User: The target is the putative disulfide oxidoreductase YuzD from Bacillales: MIVIKVYGAEKKCPSCVNLPSSRETAEWLEAAIQRKYPEDTPEVEHIDIEDRSSGKDPVAEKVRQEEYFYPLVTVNGTVVAEGNPRLKVIYKEIDKTKEYRSDTTAK

The starting nanobody, numbered sequentially like the target, is: QVQLAESGGGLVQPGGSLRLSCSASGGRFNFQYEGWYRQAPGKQRELVASITMMFDEKTNYADSVKGRFTISRDNVEKRVYLEMNNLKPEDTAVYYCNAVRSRGEYWGQGTQVTVSS

A model of the two together, with the target as the first chain:
């Protein structure tokens, strides 16, 4: 299973009210991923860095400590995008991960 | 901290062109939102053009500038541009660069654009 995590928090500046929330960002990415990978579709998970449930996630802690800018995207724990994520980079990491699994997957 | 600086303003005749530039210094160039706003005397600051850097680039324009203005971004030079064509007297304003990253919001000092004969 490939798991993509989108980390972020609610934005609270005047210019930020027009930006998608981190949840909307994750939903948009999930739709794009489903379209690109209709079979063996990677799972997309939204992580709110302000939510208590994220406290066990070491990446969420780094974002809270401002070691990374959000939105932050990981593919199976590998950081692939920070601040202004790009689909091409995310797709490249997904494809790389599927390649590593190809010899163990029955089709 | 990141600092934004605008350049490229000036006096131009109606129908003319200008290219505004916004440089970012003092940090990484990974803003999720970059925009140009303007404020004419006695008016509220208004959005002119924006670019959202969320997965793919998405541009947005005020109706009054569609087809005449173009926002673009240069990752190598760490700049955002506003190309302004077919300028009109009503485009006269102070133009401000804006950028957003995580919870941070950054503004430049502004550059004057004057469209007059």
């Amino acid at each position: 299973m490939i798991v993509i995590k989108v980390y972020g928090a609610e934005k609270k500046c005047p210019s930020c009210v027009n930006l998608p929330s981190s949840r909307e960002t994750a939903e948009w990415l999930e739709a794009a991923i489903q379209r690109k990978y209709p079979e063996d579709t990677p799972e997309v998970e939204h992580i709110d860095i302000e939510d208590r449930s994220s406290g066990k996630d070491p990446v969420a802690e780094k974002v809270r400590q401002e070691e990374y800018f959000y939105p932050l995207v990981t593919v199976n724990g590998t950081v692939v995008a920070e601040g202004n994520p790009r689909l091409k980079v995310i797709y490249k990491e997904i494809d790389k991960t599927k390649e590593y699994r190809s010899d163990t997957t029955a089709k | 901290q990141v600092q934004l600086a605008e350049s490229g303003g000036g006096l131009v005749q109606p129908g003319g062109s200008l290219r505004l530039s916004c440089s970012a210094s003092g940090g990484r160039f990974n803003f999720q939102y970059e925009g140009w706003y303007r404020q004419a005397p006695g008016k509220q600051r208004e959005l002119v053009a924006s670019i959202t850097m969320m997965f793919d680039e998405k541009t947005n324009y005020a109706d009054s500038v569609k087809g005449r203005f173009t926002i673009s971004r240069d990752n190598v030079e760490k700049r955002v541009y506003l190309e302004m064509n077919n300028l009109k007297p009503e485009d006269t304003a102070v133009y401000y660069c804006n950028a957003v990253r995580s919870r941070g919001e950054y503004w430049g000092q502004g550059t004057q654009v004057t469209v007059s004969s």

How does it sit?

Reply: All structures and effects here are predictions, with no binding measurements behind them. In CDR1, R28 forms a salt bridge with target E82, while Q32 and Y33 rest against target L19. CDR2 lays M54 and F55 on a largely hydrophobic patch around target T25. CDR3 spans target C13, S15, C16, F69 and Y70.

User: In CDR2, M53 rests against target N84. Does M53L compromise recognition?

Reply: No, predicted recognition is unaffected. Leucine only grazes target N84, P85 and R86, so methionine's contact probably contributes little. The parent stays.

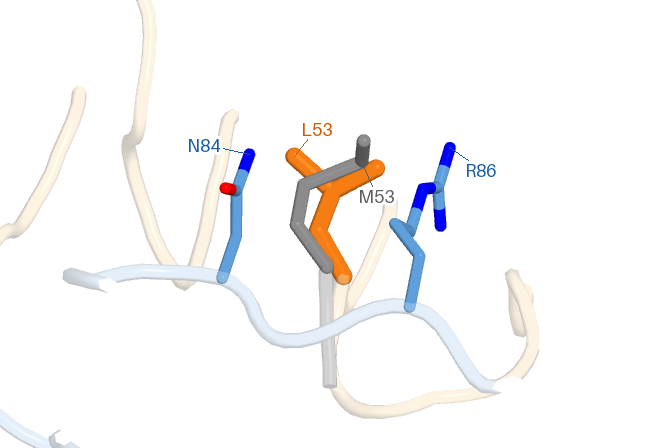
M53L near target N84 and R86, with the old side chain gray, the new one orange and target residues blue. These views use one predicted model apiece and draw its polar contacts as dashes; the text goes by what most predictions agree on, which may be fewer bonds.

User: R103 in CDR3 forms a salt bridge with target E50. Would R103K change binding?

Reply: Yes, predicted binding is far weaker, and the variant has no reliable placement on the target. Lysine keeps the charge, so arginine's reach or its flat, hydrogen-bonding tip may matter.

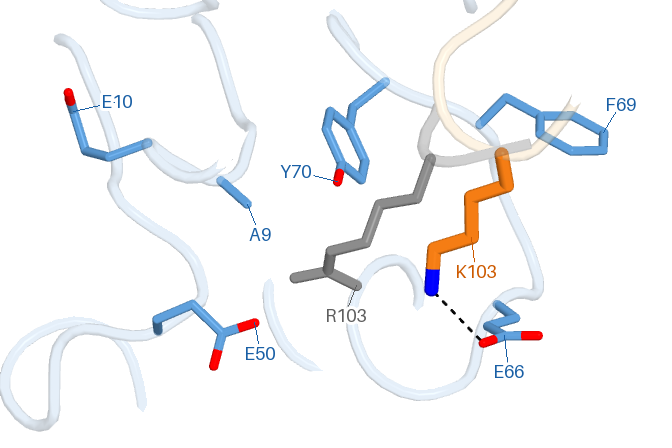
R103K with target E10, E50, E66, F69 and Y70.

User: F31 in CDR1 just brushes target N84. With F31N, does the binder become less sticky?

Reply: Yes, far less in the prediction, with no dependable binding geometry. So faint a contact cannot explain that; perhaps the ring supports the loop's shape.

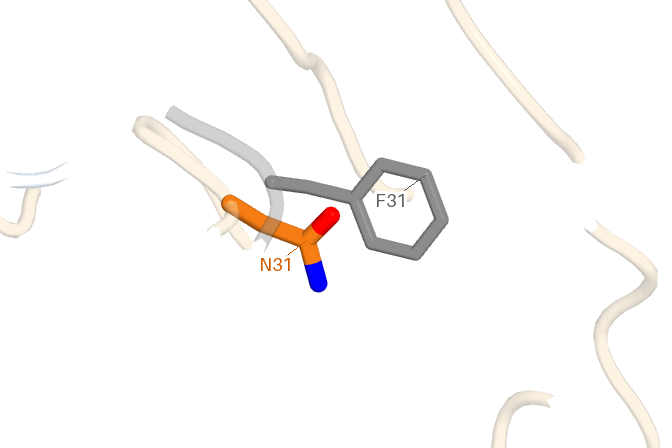
F31N, with no target residue close enough to draw.

User: Does R103S, at the arginine paired with target E50, compromise recognition?

Reply: Yes, predicted recognition suffers and the placement is uncertain. Uncharged serine costs less than lysine did, again suggesting that charge alone is not the point. Arginine stays.

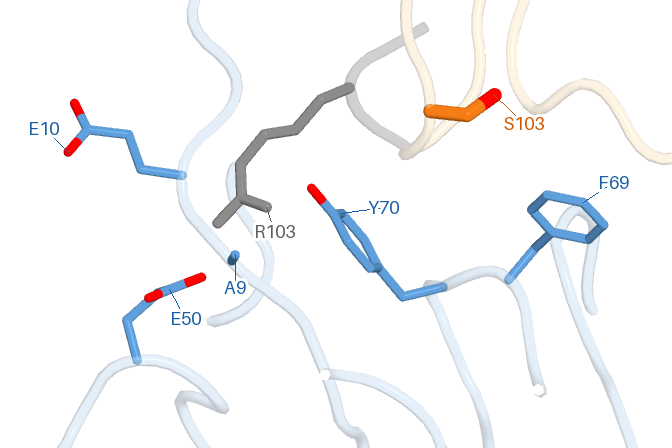
R103S, overlaid on the parent's pose, with target E10, E50, F69 and Y70.

User: S102 in CDR3 lies against target Y70 and hydrogen-bonds to its backbone. Would S102G alter binding?

Reply: Yes, binding is predicted to be far weaker, with no clear docking position. Glycine removes the hydroxyl and may also loosen the loop.

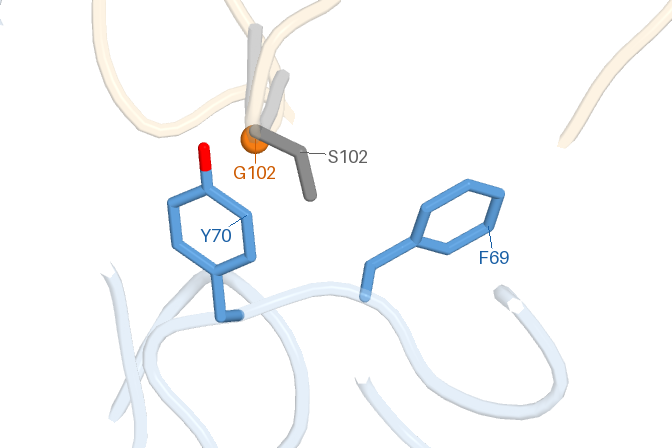
S102G beside target F69 and Y70.

User: Its neighbor R101 leans on target F69. Does R101N make the binder less sticky?

Reply: No, it is predicted to become stickier, and this variant becomes the parent. Asparagine keeps the contact, and binder N30 and R103 now meet target F69 too. R103 trades target E50 for a hydrogen bond to the E66 backbone, while V100 leaves target C16. The shorter side chain probably lets both loops close around the ring.

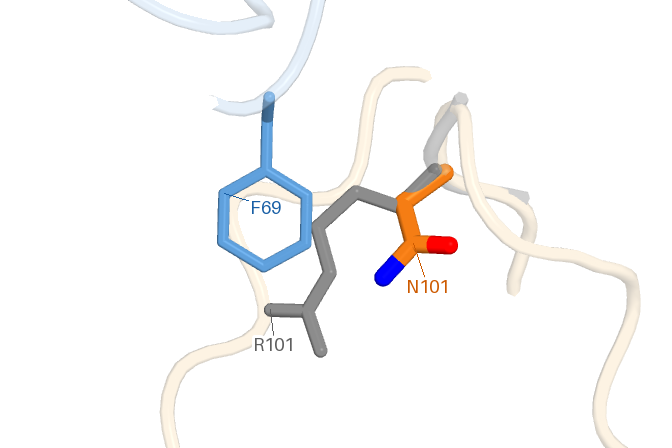
R101N against target F69.

User: S102 now also bonds through its backbone to target K11, besides holding Y70. Does S102G compromise recognition in this parent?

Reply: Yes, predicted recognition drops steeply, again without a trustworthy pose. The same loss in two backgrounds suggests that serine anchors CDR3.

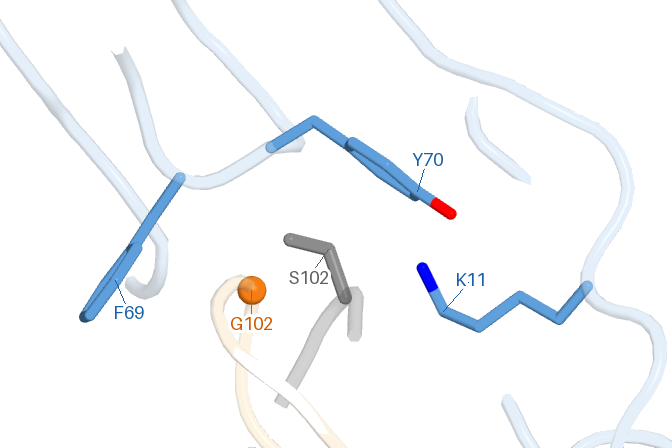
S102G with target K11, F69 and Y70.

User: N30 in CDR1 touches target F69 and hydrogen-bonds to the E82 backbone. Would N30S bind any differently?

Reply: Yes, more weakly in the prediction. Serine keeps both interactions, although binder N98 loses its hydrogen bond to target S15. The contacts give no clear explanation; serine may simply fill less space.

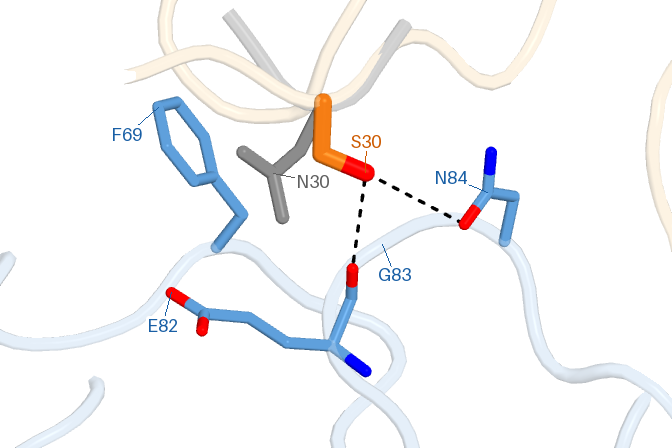
N30S among target F69, E82, G83 and N84.

User: F29 in CDR1 only skims target F69. Is the F29V variant less sticky?

Reply: No, it is predicted to be about equally sticky. Valine skims the same residue, and binder V100 regains target C16. The ring seems dispensable, and the parent is unchanged.

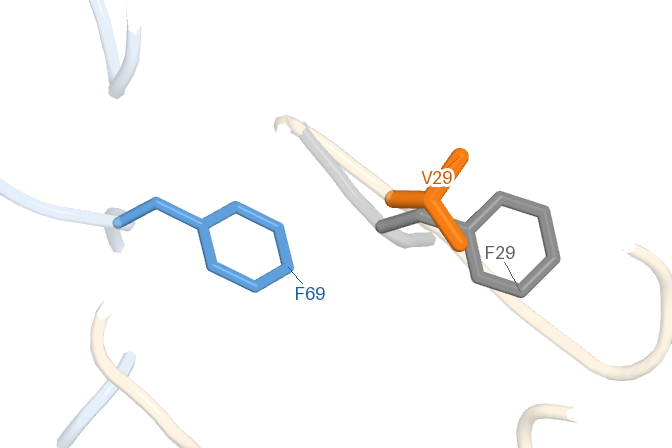
F29V near target F69.

User: F55 sits among target T25, W28, L29, P85 and L87, with a backbone-to-backbone hydrogen bond to P85. Does F55L compromise recognition?

Reply: No, predicted recognition improves, making this the parent. Leucine keeps those contacts and adds a backbone bond to target L87. Binder Q32 gains a bond to the target Y70 backbone, while N98 loses its bond to target S15. A smaller hydrophobic side chain probably seats the loop more snugly.

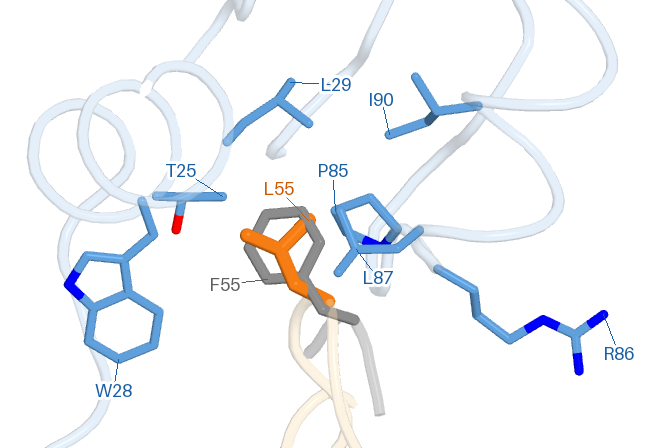
F55L among target T25, W28, L29, P85, L87 and I90.

User: Would N30G, at the asparagine meeting target F69 and E82, change binding?

Reply: Yes, weaker binding is predicted. Glycine loses the hydrogen bond and only grazes target F69, G83 and N84. As with serine, too little bulk is a plausible cause.

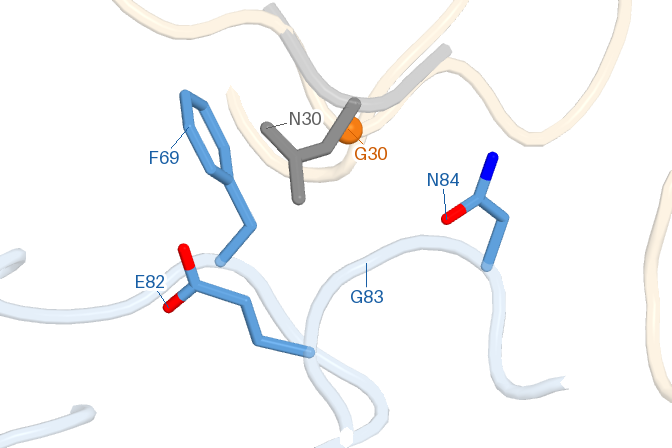
N30G with target F69, E82, G83 and N84.

User: T52 in CDR2 makes only faint contact with target L19. Does T52I reduce stickiness?

Reply: No, predicted stickiness rises, and the mutation joins the parent. Isoleucine nestles against target N18, L19 and P20, probably covering their nonpolar parts better than threonine can. Binder Y33 gains a bond to the target V17 backbone, and framework Y37 and L47 meet target S15 and V17 respectively, though M54 leaves target P85.

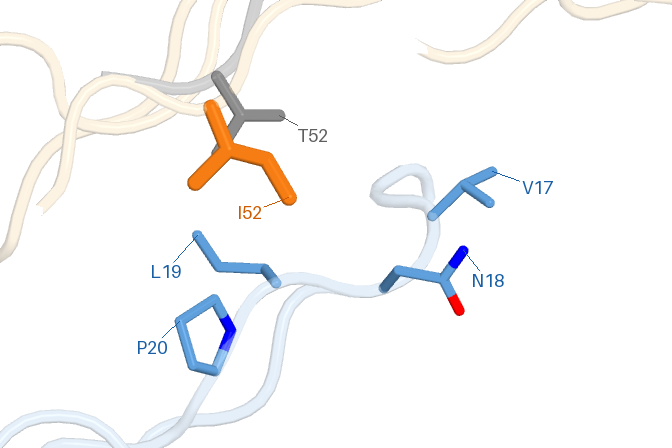
T52I beside target V17, N18, L19 and P20.

User: L55 contacts target T25, W28, L29, P85 and L87, with backbone bonds to the last two. Does the reversal L55F compromise recognition?

Reply: Yes, predicted recognition is compromised, so leucine stays. Phenylalanine reaches target I90 but loses the L87 bond, and binder Y33 and Y37 lose their bonds to the target V17 and S15 backbones. The bulkier ring may shift the whole binder.

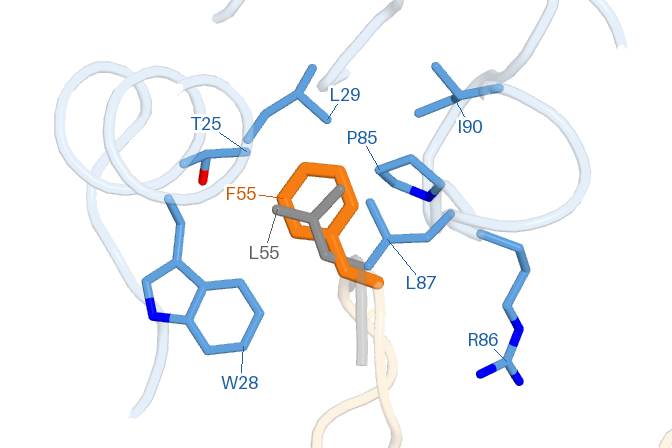
L55F among target T25, W28, L29, P85, L87 and I90.

User: Y33 covers target C16, V17 and L19 and bonds to the V17 backbone. Would Y33L bind differently?

Reply: Yes, it is expected to bind more weakly. Leucine retains only target L19. Binder Q32 and Y37 each lose a hydrogen bond and L47 leaves target V17, although Q32 and E105 pick up target P71 and C13 respectively. Tyrosine's reach and hydroxyl probably both help.

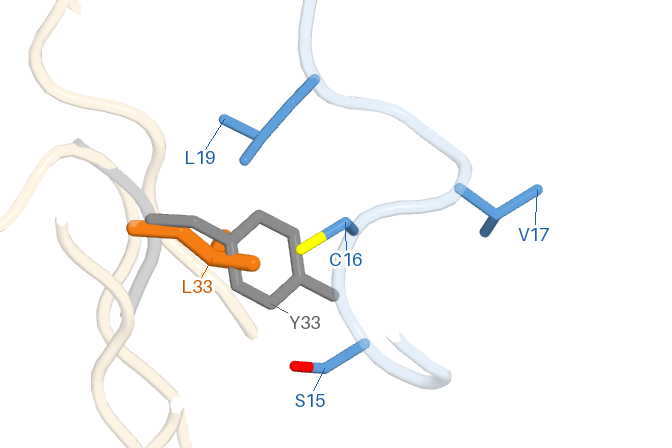
Y33L with target S15, C16, V17 and L19.

User: With F29Y, at the ring that skims target F69, is the binder less sticky?

Reply: No, predicted stickiness is about the same. Tyrosine brushes target N84 instead; binder M53 meets target R86, and N30 loses its bond to target E82. Position 29 again looks peripheral, and the parent stays.

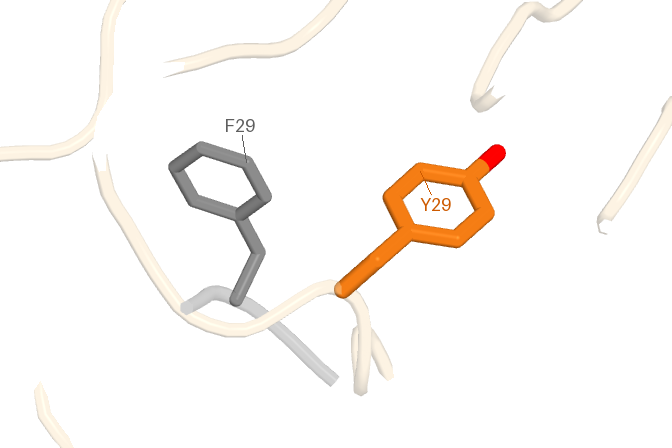
F29Y, with the parent overlaid on the variant's pose and no target residue close enough to draw.

User: Does N30F, replacing the asparagine that touches target F69 and bonds to E82, compromise recognition?

Reply: No, predicted recognition is essentially unaffected, and the parent is kept. The ring spreads over target F69, E82, G83 and N84, perhaps compensating for the lost hydrogen bond. Binder R28 leaves target F69, Q32 swaps its target G83 bond for contact with P71, and R73 moves away from the like-charged target R86.

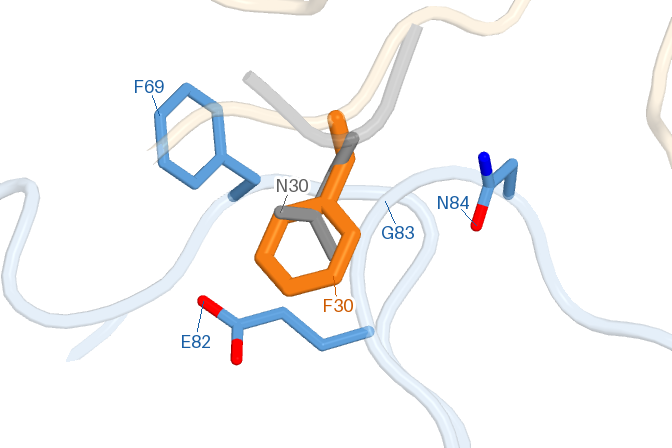
N30F with target F69, E82, G83 and N84.

User: Which design is best overall?

Reply: T52I/F55L/R101N, with a confidently modelled interface and far better predicted binding than the start: QVQLAESGGGLVQPGGSLRLSCSASGGRFNFQYEGWYRQAPGKQRELVASIIMMLDEKTNYADSVKGRFTISRDNVEKRVYLEMNNLKPEDTAVYYCNAVNSRGEYWGQGTQVTVSS

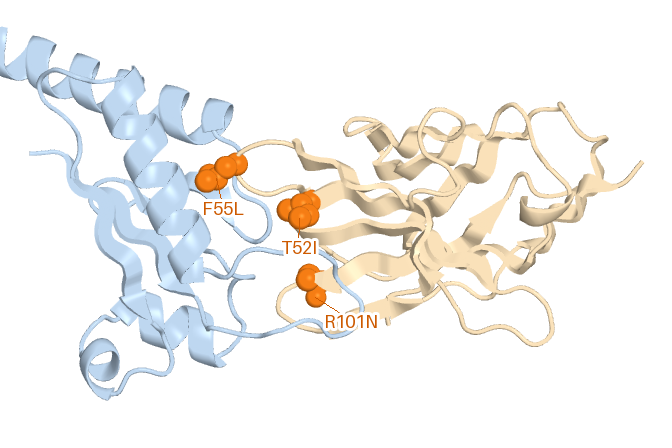
The final complex, with the target pale blue, the binder pale orange and the T52I/F55L/R101N side chains as orange spheres.

User: What does this target want from a binder?

Reply: The predictions favor aliphatic side chains in CDR2: isoleucine at 52 against target N18 to P20, and leucine at 55 among target T25, W28, L29, P85 and L87. Tyrosine at 33 suits the target loop around V17. Near target F69 and Y70, they favor asparagine at 101, serine at 102 and arginine at 103, with asparagine or phenylalanine at 30. Many of the hydrogen bonds go to the target's backbone.

They disfavor glycine at 102, glycine or serine at 30, lysine or serine at 103, leucine at 33, phenylalanine at 55 and, despite that position's slight contact, asparagine at 31. Positions 29 and 53 tolerate the hydrophobic or aromatic replacements tried.